Client: My target is the addiction module toxin RelE from Pseudomonadota: MARVEWTKHALKQLKSIPGNYRKAISEKISMLQRYPALVANLDIKKMAGGEGEFRMRVGDYRVIYRIENGEPVVITIQRIARRTSTTY

My starting minibinder is: ELKLDIKGYKKVKTQADLMAFFFRQMQVVEEMAKTDKKAKKALKKINKLQDEAVDVYNKKAKKNDKAEKEVVEEKIEELVEELEEVEEQ

Predicted complex (target, then binder):
Amino acid sequence: MARVEWTKHALKQLKSIPGNYRKAISEKISMLQRYPALVANLDIKKMAGGEGEFRMRVGDYRVIYRIENGEPVVITIQRIARRTSTTY
Amino acid sequence: ELKLDIKGYKKVKTQADLMAFFFRQMQVVEEMAKTDKKAKKALKKINKLQDEAVDVYNKKAKKNDKAEKEVVEEKIEELVEELEEVEEQ
């Protein structure tokens, strides 16, 4: 299992999100500790330009995290943001 | 009715599970805090405990599984104590 580490920034962001969405997001984040076993069940894409950064989508929100390979693998939750606009 | 599931702590083994457990309990306490000042005060303490749990874990993130288990158990005990006070009459 991977270790899931929270940044204070991501924790603060999740606390500002309405309760039902917080529950869903925290449950999906807990699933990341099963990495790589549950990747197919999660809406994940690798982000361009970032060093080992990934985006997991949960409803209208995206969870940005980093993977550090090792024993154990460490997943660090960097930030959580709402998808507030259509990108162009 | 929303109800605290305090006994759910027994399945919490990792930091990720601990954070999910914190948020699940906080959702219930937040609803109670709309009309209950005791629950409102408990919510503030629970939020602080969650912040401290992240701080302690991050300082020990490169440590072994024993260190993780010890931190998780400590923070669970603190959270459960706060939840039991809220659940009391």
């Amino acid at each position: 299992m991977a270790r899931v580490e929270w940044t204070k920034h991501a924790l603060k962001q999740l606390k500002s999100i309405p309760g039902n969405y917080r529950k869903a997001i925290s449950e999906k984040i807990s699933m990341l500790q099963r990495y790589p076993a549950l990747v197919a069940n999660l809406d994940i894409k690798k982000m361009a330009g970032g060093e080992g950064e990934f985006r997991m989508r949960v409803g209208d929100y995206r969870v940005i995290y980093r993977i550090e390979n090792g024993e154990p693998v460490v997943i660090t939750i960097q930030r959580i943001a709402r998808r507030t606009s259509t990108t162009y | 009715e929303l109800k605290l599931d305090i006994k759910g702590y027994k399945k919490v083994k990792t930091q990720a599970d601990l954070m999910a457990f914190f948020f699940r309990q906080m959702q219930v306490v937040e609803e109670m805090a709309k009309t209950d000042k005791k629950a409102k005060k408990a919510l503030k303490k629970i939020n602080k405990l969650q912040d401290e749990a992240v701080d302690v874990y991050n300082k020990k993130a490169k440590k072994n599984d024993k260190a993780e288990k010890e931190v998780v158990e400590e923070k669970i005990e603190e959270l459960v104590e706060e939840l039991e006070e809220v659940e009391e009459q």

How does it sit?

Consultant: Binder helices 2 and 3 lie across the target's first strand and the helices that follow. Binder F23 nestles among target L11, L14 and R22, while acidic binder residues pair with target R3, K8, K15 and R22. All structures and outcomes here are computed, not measured, so real binding may differ.

Client: What do you predict for F to Y at position 23, M to H at 26 and N to L at 58?

Consultant: Probably far weaker engagement. No reliable pose emerges, so contacts cannot explain it. Originally, binder F23 and N58 touch the target, while M26 has no steady partner.

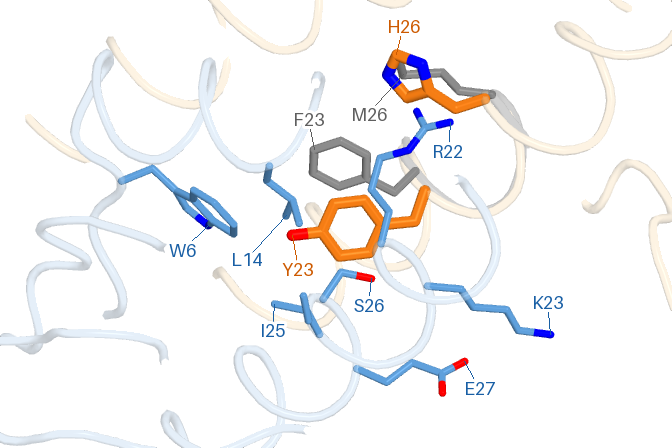
The changes at 23 and 26, overlaid on the starting pose near target L14, R22 and S26, with old side chains gray, new ones orange and target residues blue. Each close-up shows one of several predicted models, with close polar atoms joined by dashes; the text goes by what most predictions agree on, which may be fewer bonds.

Client: Where does K to G at position 63 stand against the start?

Consultant: Ahead, in the prediction, so it becomes the baseline. This loop position only grazes the target either way. Binder N64 loses its backbone hydrogen bond to target R3, but binder R24 gains a salt bridge to target E27, and binder Y57 a hydrogen bond to target E5. Glycine's flexibility may let the helices settle differently.

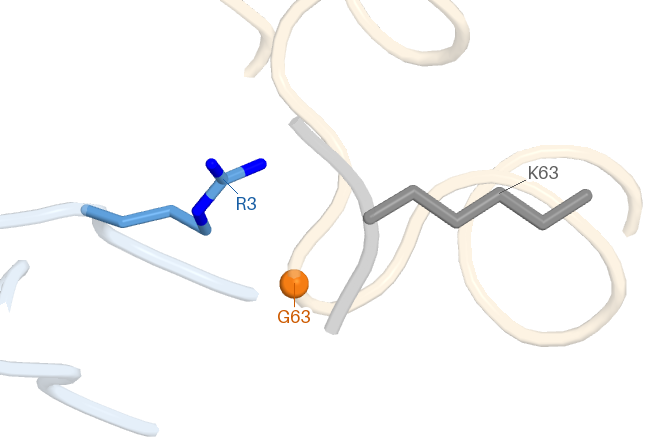
K to G at 63, beside target R3.

Client: Are F to Y at 23, Q to E at 27 and N to L at 58 harmful or helpful?

Consultant: Helpful, by prediction, and all carry forward. Binder E27 turns a packing contact with target K23 into a salt bridge. Binder Y23 keeps to target L14 and R22, a narrower patch than phenylalanine's. Binder L58 gives up asparagine's hydrogen bond to the target W6 backbone and rests against target K8 and L11, while binder Y57 takes over that bond. The first mutant shares the changes at 23 and 58, so context seems to matter.

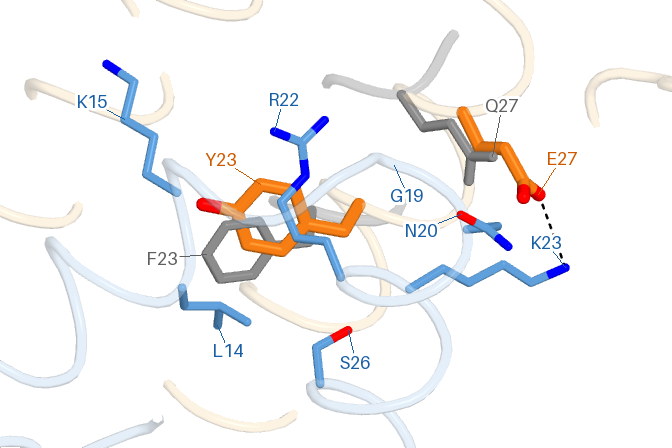
The changes at 23 and 27, near target L14, R22 and K23.

Client: Do Y to F at 23, L to N at 58 and E to D at 88 make the binder less effective?

Consultant: Yes, it is expected to be less effective. Binder F23 spreads out again and N58 reclaims the target W6 backbone, but binder Y57 loses its hold on target W6 and L11. Position 88 makes no steady contact, so I suspect the reversions.

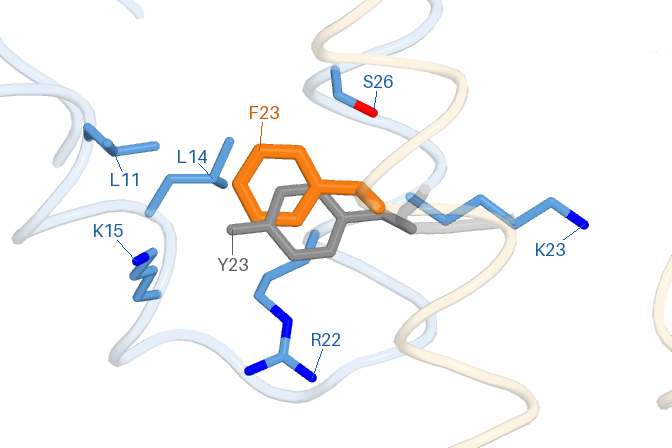
Y to F at 23, among target L11, L14, K15 and R22.

Client: Predict the consequence of A to D at 20, E to M at 27 and Y to F at 57.

Consultant: Probably much weaker engagement, with no dependable placement. The mutant removes the charge pairing with target K23 and the hydroxyl available to the target W6 backbone, and puts an acid beside target E27. Any of these could be responsible.

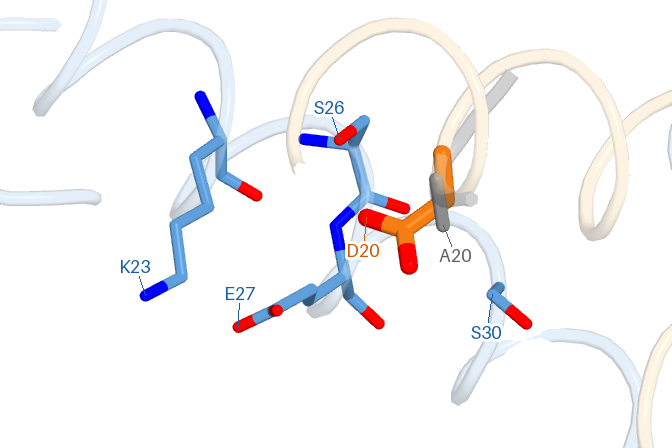
A to D at 20, overlaid on the baseline pose near target S26 and E27.

Client: How does a mutant with A to R at 16, E to R at 30 and G to W at 63 compare?

Consultant: Far behind in the prediction, and its position is uncertain. Arginine at 30 may repel target R22, the glutamate's former partner. The other changes add bulk near target V4 and R3, which may not fit.

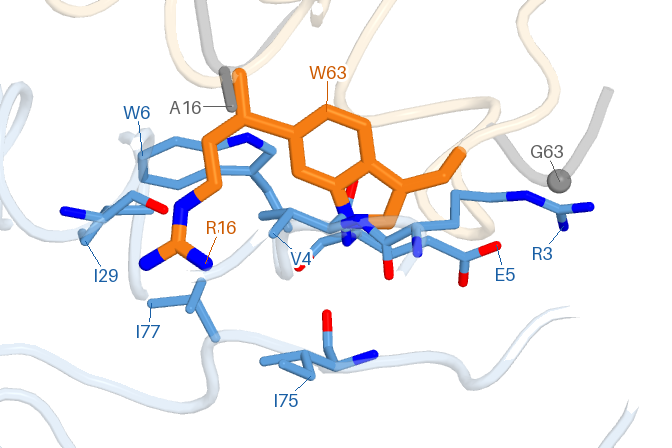
The changes at 16 and 63, overlaid on the baseline pose near target R3, V4 and E5.

Client: Is L to V at 58 harmful or helpful?

Consultant: Harmful, the prediction suggests. Valine still touches target K8 but no longer reaches target L11. As a lone change, it points to the value of leucine's longer reach.

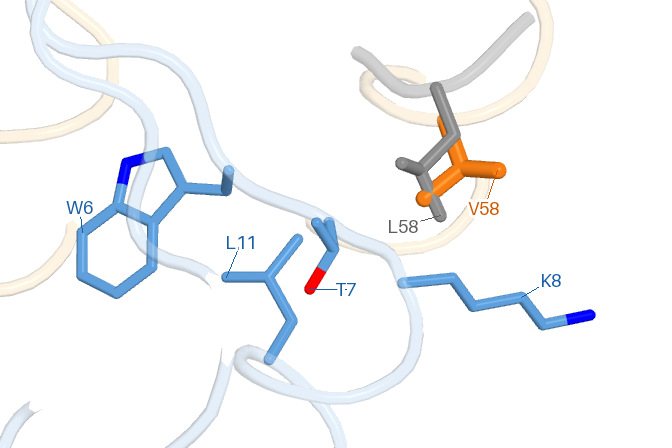
L to V at 58, near target K8 and L11.

Client: Do Q to F at 15, Y to F at 23 and L to N at 58 weaken binding?

Consultant: Yes, greatly, as modelled. Binder F15 only brushes target W6, which glutamine lies against. With the reversions at 23 and 58, binder Y57 again loses its hydrogen bond to the target W6 backbone. Blame cannot be assigned to one change.

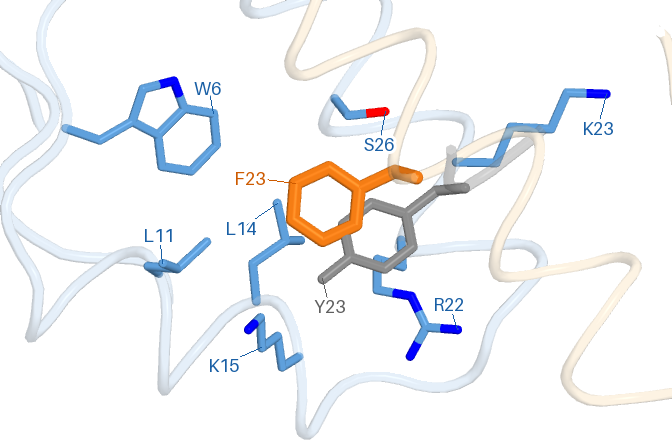
Y to F at 23, near target L11, L14, R22 and S26.

Client: What follows from Q to V at 15, A to K at 20 and L to W at 58?

Consultant: Probably far weaker engagement, without a trustworthy pose. Lysine may crowd alanine's spot against target S26 and E27, and tryptophan may overfill leucine's beside target K8 and L11, but neither is tested alone.

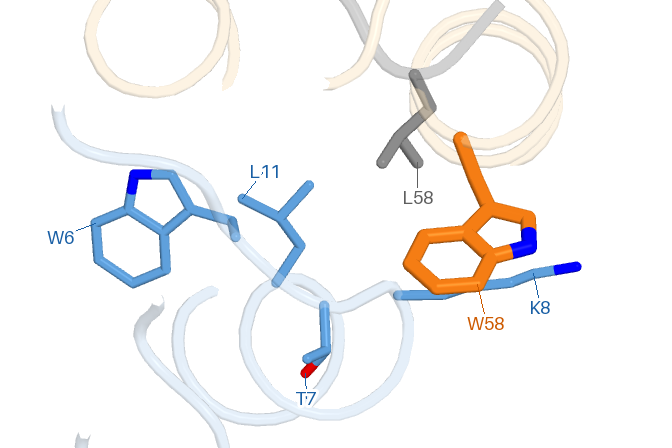
L to W at 58, near target W6, K8 and L11.

Client: Where do Y to F at 23, E to V at 27 and L to F at 58 leave us?

Consultant: Far behind the baseline, by prediction. Binder F23 broadens its contacts, but V27 trades the salt bridge to target K23 for contact with target G19. Binder F58 shifts to target E5 and W6, perhaps displacing binder Y57, which loses its grip on that tryptophan.

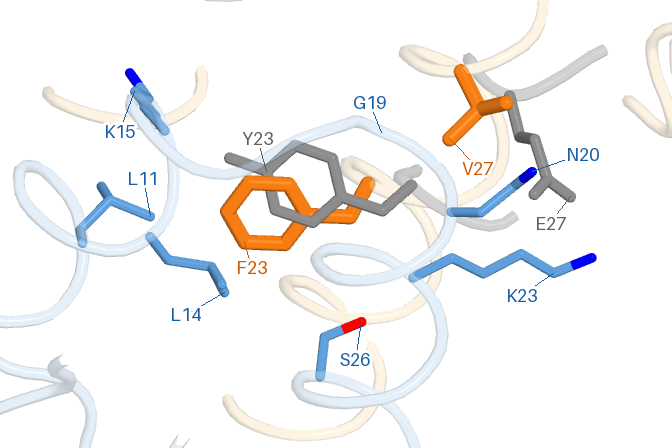
The changes at 23 and 27, near target L14, G19 and K23.

Client: Does Y to W at 23 help or harm?

Consultant: It is predicted to do great harm. Tryptophan keeps target R22 but exchanges target L14 for K15. The larger ring may be unable to sit against the leucine.

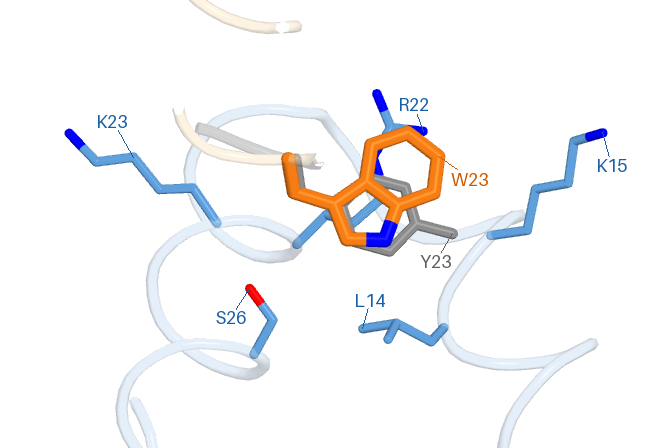
Y to W at 23, near target L14, K15 and R22.

Client: Does Y to Q at 23 make the binder less effective?

Consultant: Yes, far less in the prediction, which finds no convincing pose. Glutamine can hydrogen bond but has no ring to lay against target L14 and R22. Together with tryptophan, this suggests the site needs an aromatic of the right size.

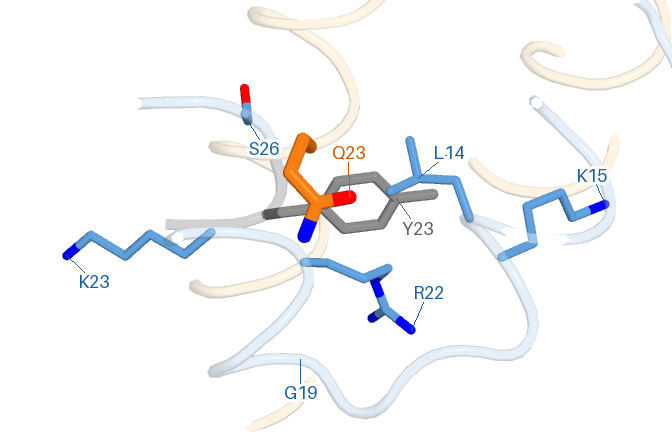
Y to Q at 23, near target L14 and R22.

Client: What do you expect from Q to F at 15, Q to N at 25 and D to A at 65?

Consultant: Probably stronger engagement, making this the baseline. Binder F15 covers target L11 as well as W6, while binder M19 lets go of that leucine. Position 25 has no steady contact, and alanine at 65 forfeits a salt bridge to target R3. The added hydrophobic packing is a plausible cause, though unproven; with the earlier reversions at 23 and 58, F15 scarcely makes contact.

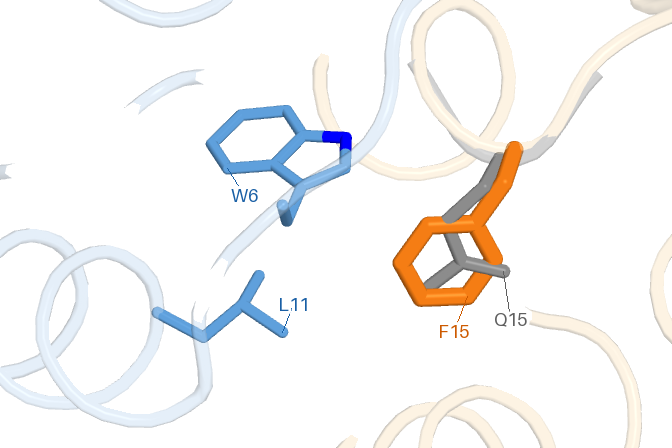
Q to F at 15, beside target W6 and L11.

Client: Where does a mutant with D to G at 17, V to A at 54 and Y to N at 57 stand?

Consultant: Far behind, as computed, with no credible docking. It removes binder D17's hydrogen bonds to target S30 and Q33 and shrinks side chains covering target L11 and W6. Glycine may also loosen helix 2.

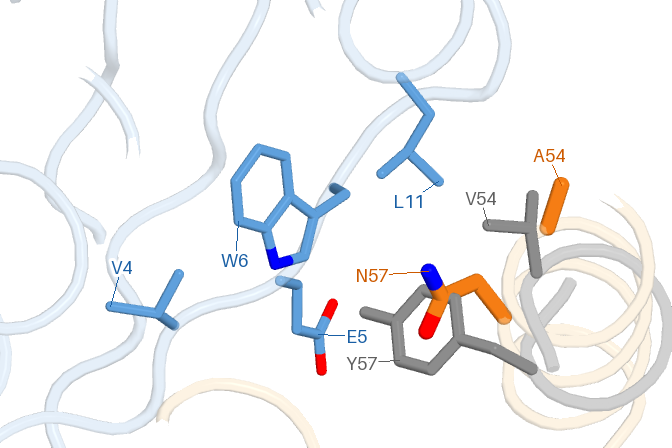
The changes at 54 and 57, overlaid on the baseline pose near target W6 and L11.

Client: Are A to V at 20, R to K at 24 and A to F at 61 helpful or harmful?

Consultant: Harmful, according to the prediction. Valine keeps alanine's contacts with target S26 and E27, and F61 merely skims target R3. Lysine fails to keep arginine's salt bridge to target E27, and binder M19 leaves target W6. Either loss might matter.

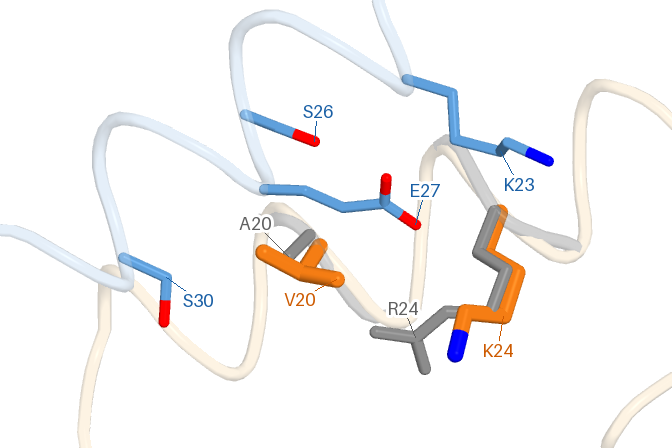
The changes at 20 and 24, near target K23, S26 and E27.

Client: Does K to Y at 75 make it less effective?

Consultant: No, it is predicted to be about equally effective, and the baseline stays. Neither side chain at this helix 4 position steadily touches the target.

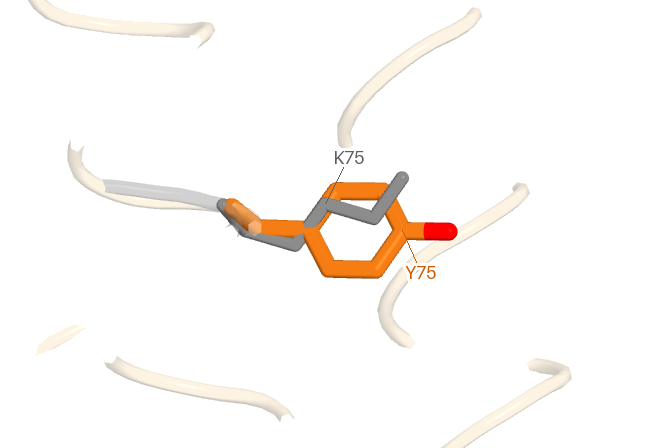
K to Y at 75, with no target residue near enough to draw.

Client: Which design comes out best?

Consultant: The one carrying F15, Y23, N25, E27, L58, G63 and A65, predicted to be far better than the start, with a confidently modelled interface: ELKLDIKGYKKVKTFADLMAFFYRNMEVVEEMAKTDKKAKKALKKINKLQDEAVDVYLKKAKGNAKAEKEVVEEKIEELVEELEEVEEQ

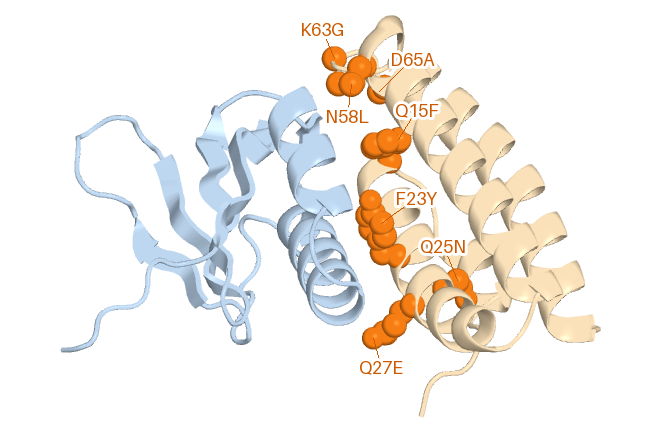
The final complex, with target pale blue, binder pale orange and changed side chains as orange spheres.

Client: So what does this target want?

Consultant: The predictions favor hydrophobic cover for target W6 and L11, supplied by binder F15, M19, V54, Y57 and L58, with Y57 also hydrogen bonding to the target W6 backbone. They favor tyrosine at 23, against target L14 and R22, and glycine at loop position 63.

Around that core, the best model pairs binder E27, E30 and D51 with target K23, R22 and K15, and binder R24 with target E27. Binder D17 hydrogen bonds to target S30 and Q33.

The predictions argue most directly against tryptophan or glutamine at 23 and valine at 58. Less certainly, since those changes come in groups, they discourage enlarging the alanines at 16 and 20, putting aromatics at 58, or removing the acids at 17, 27 and 30.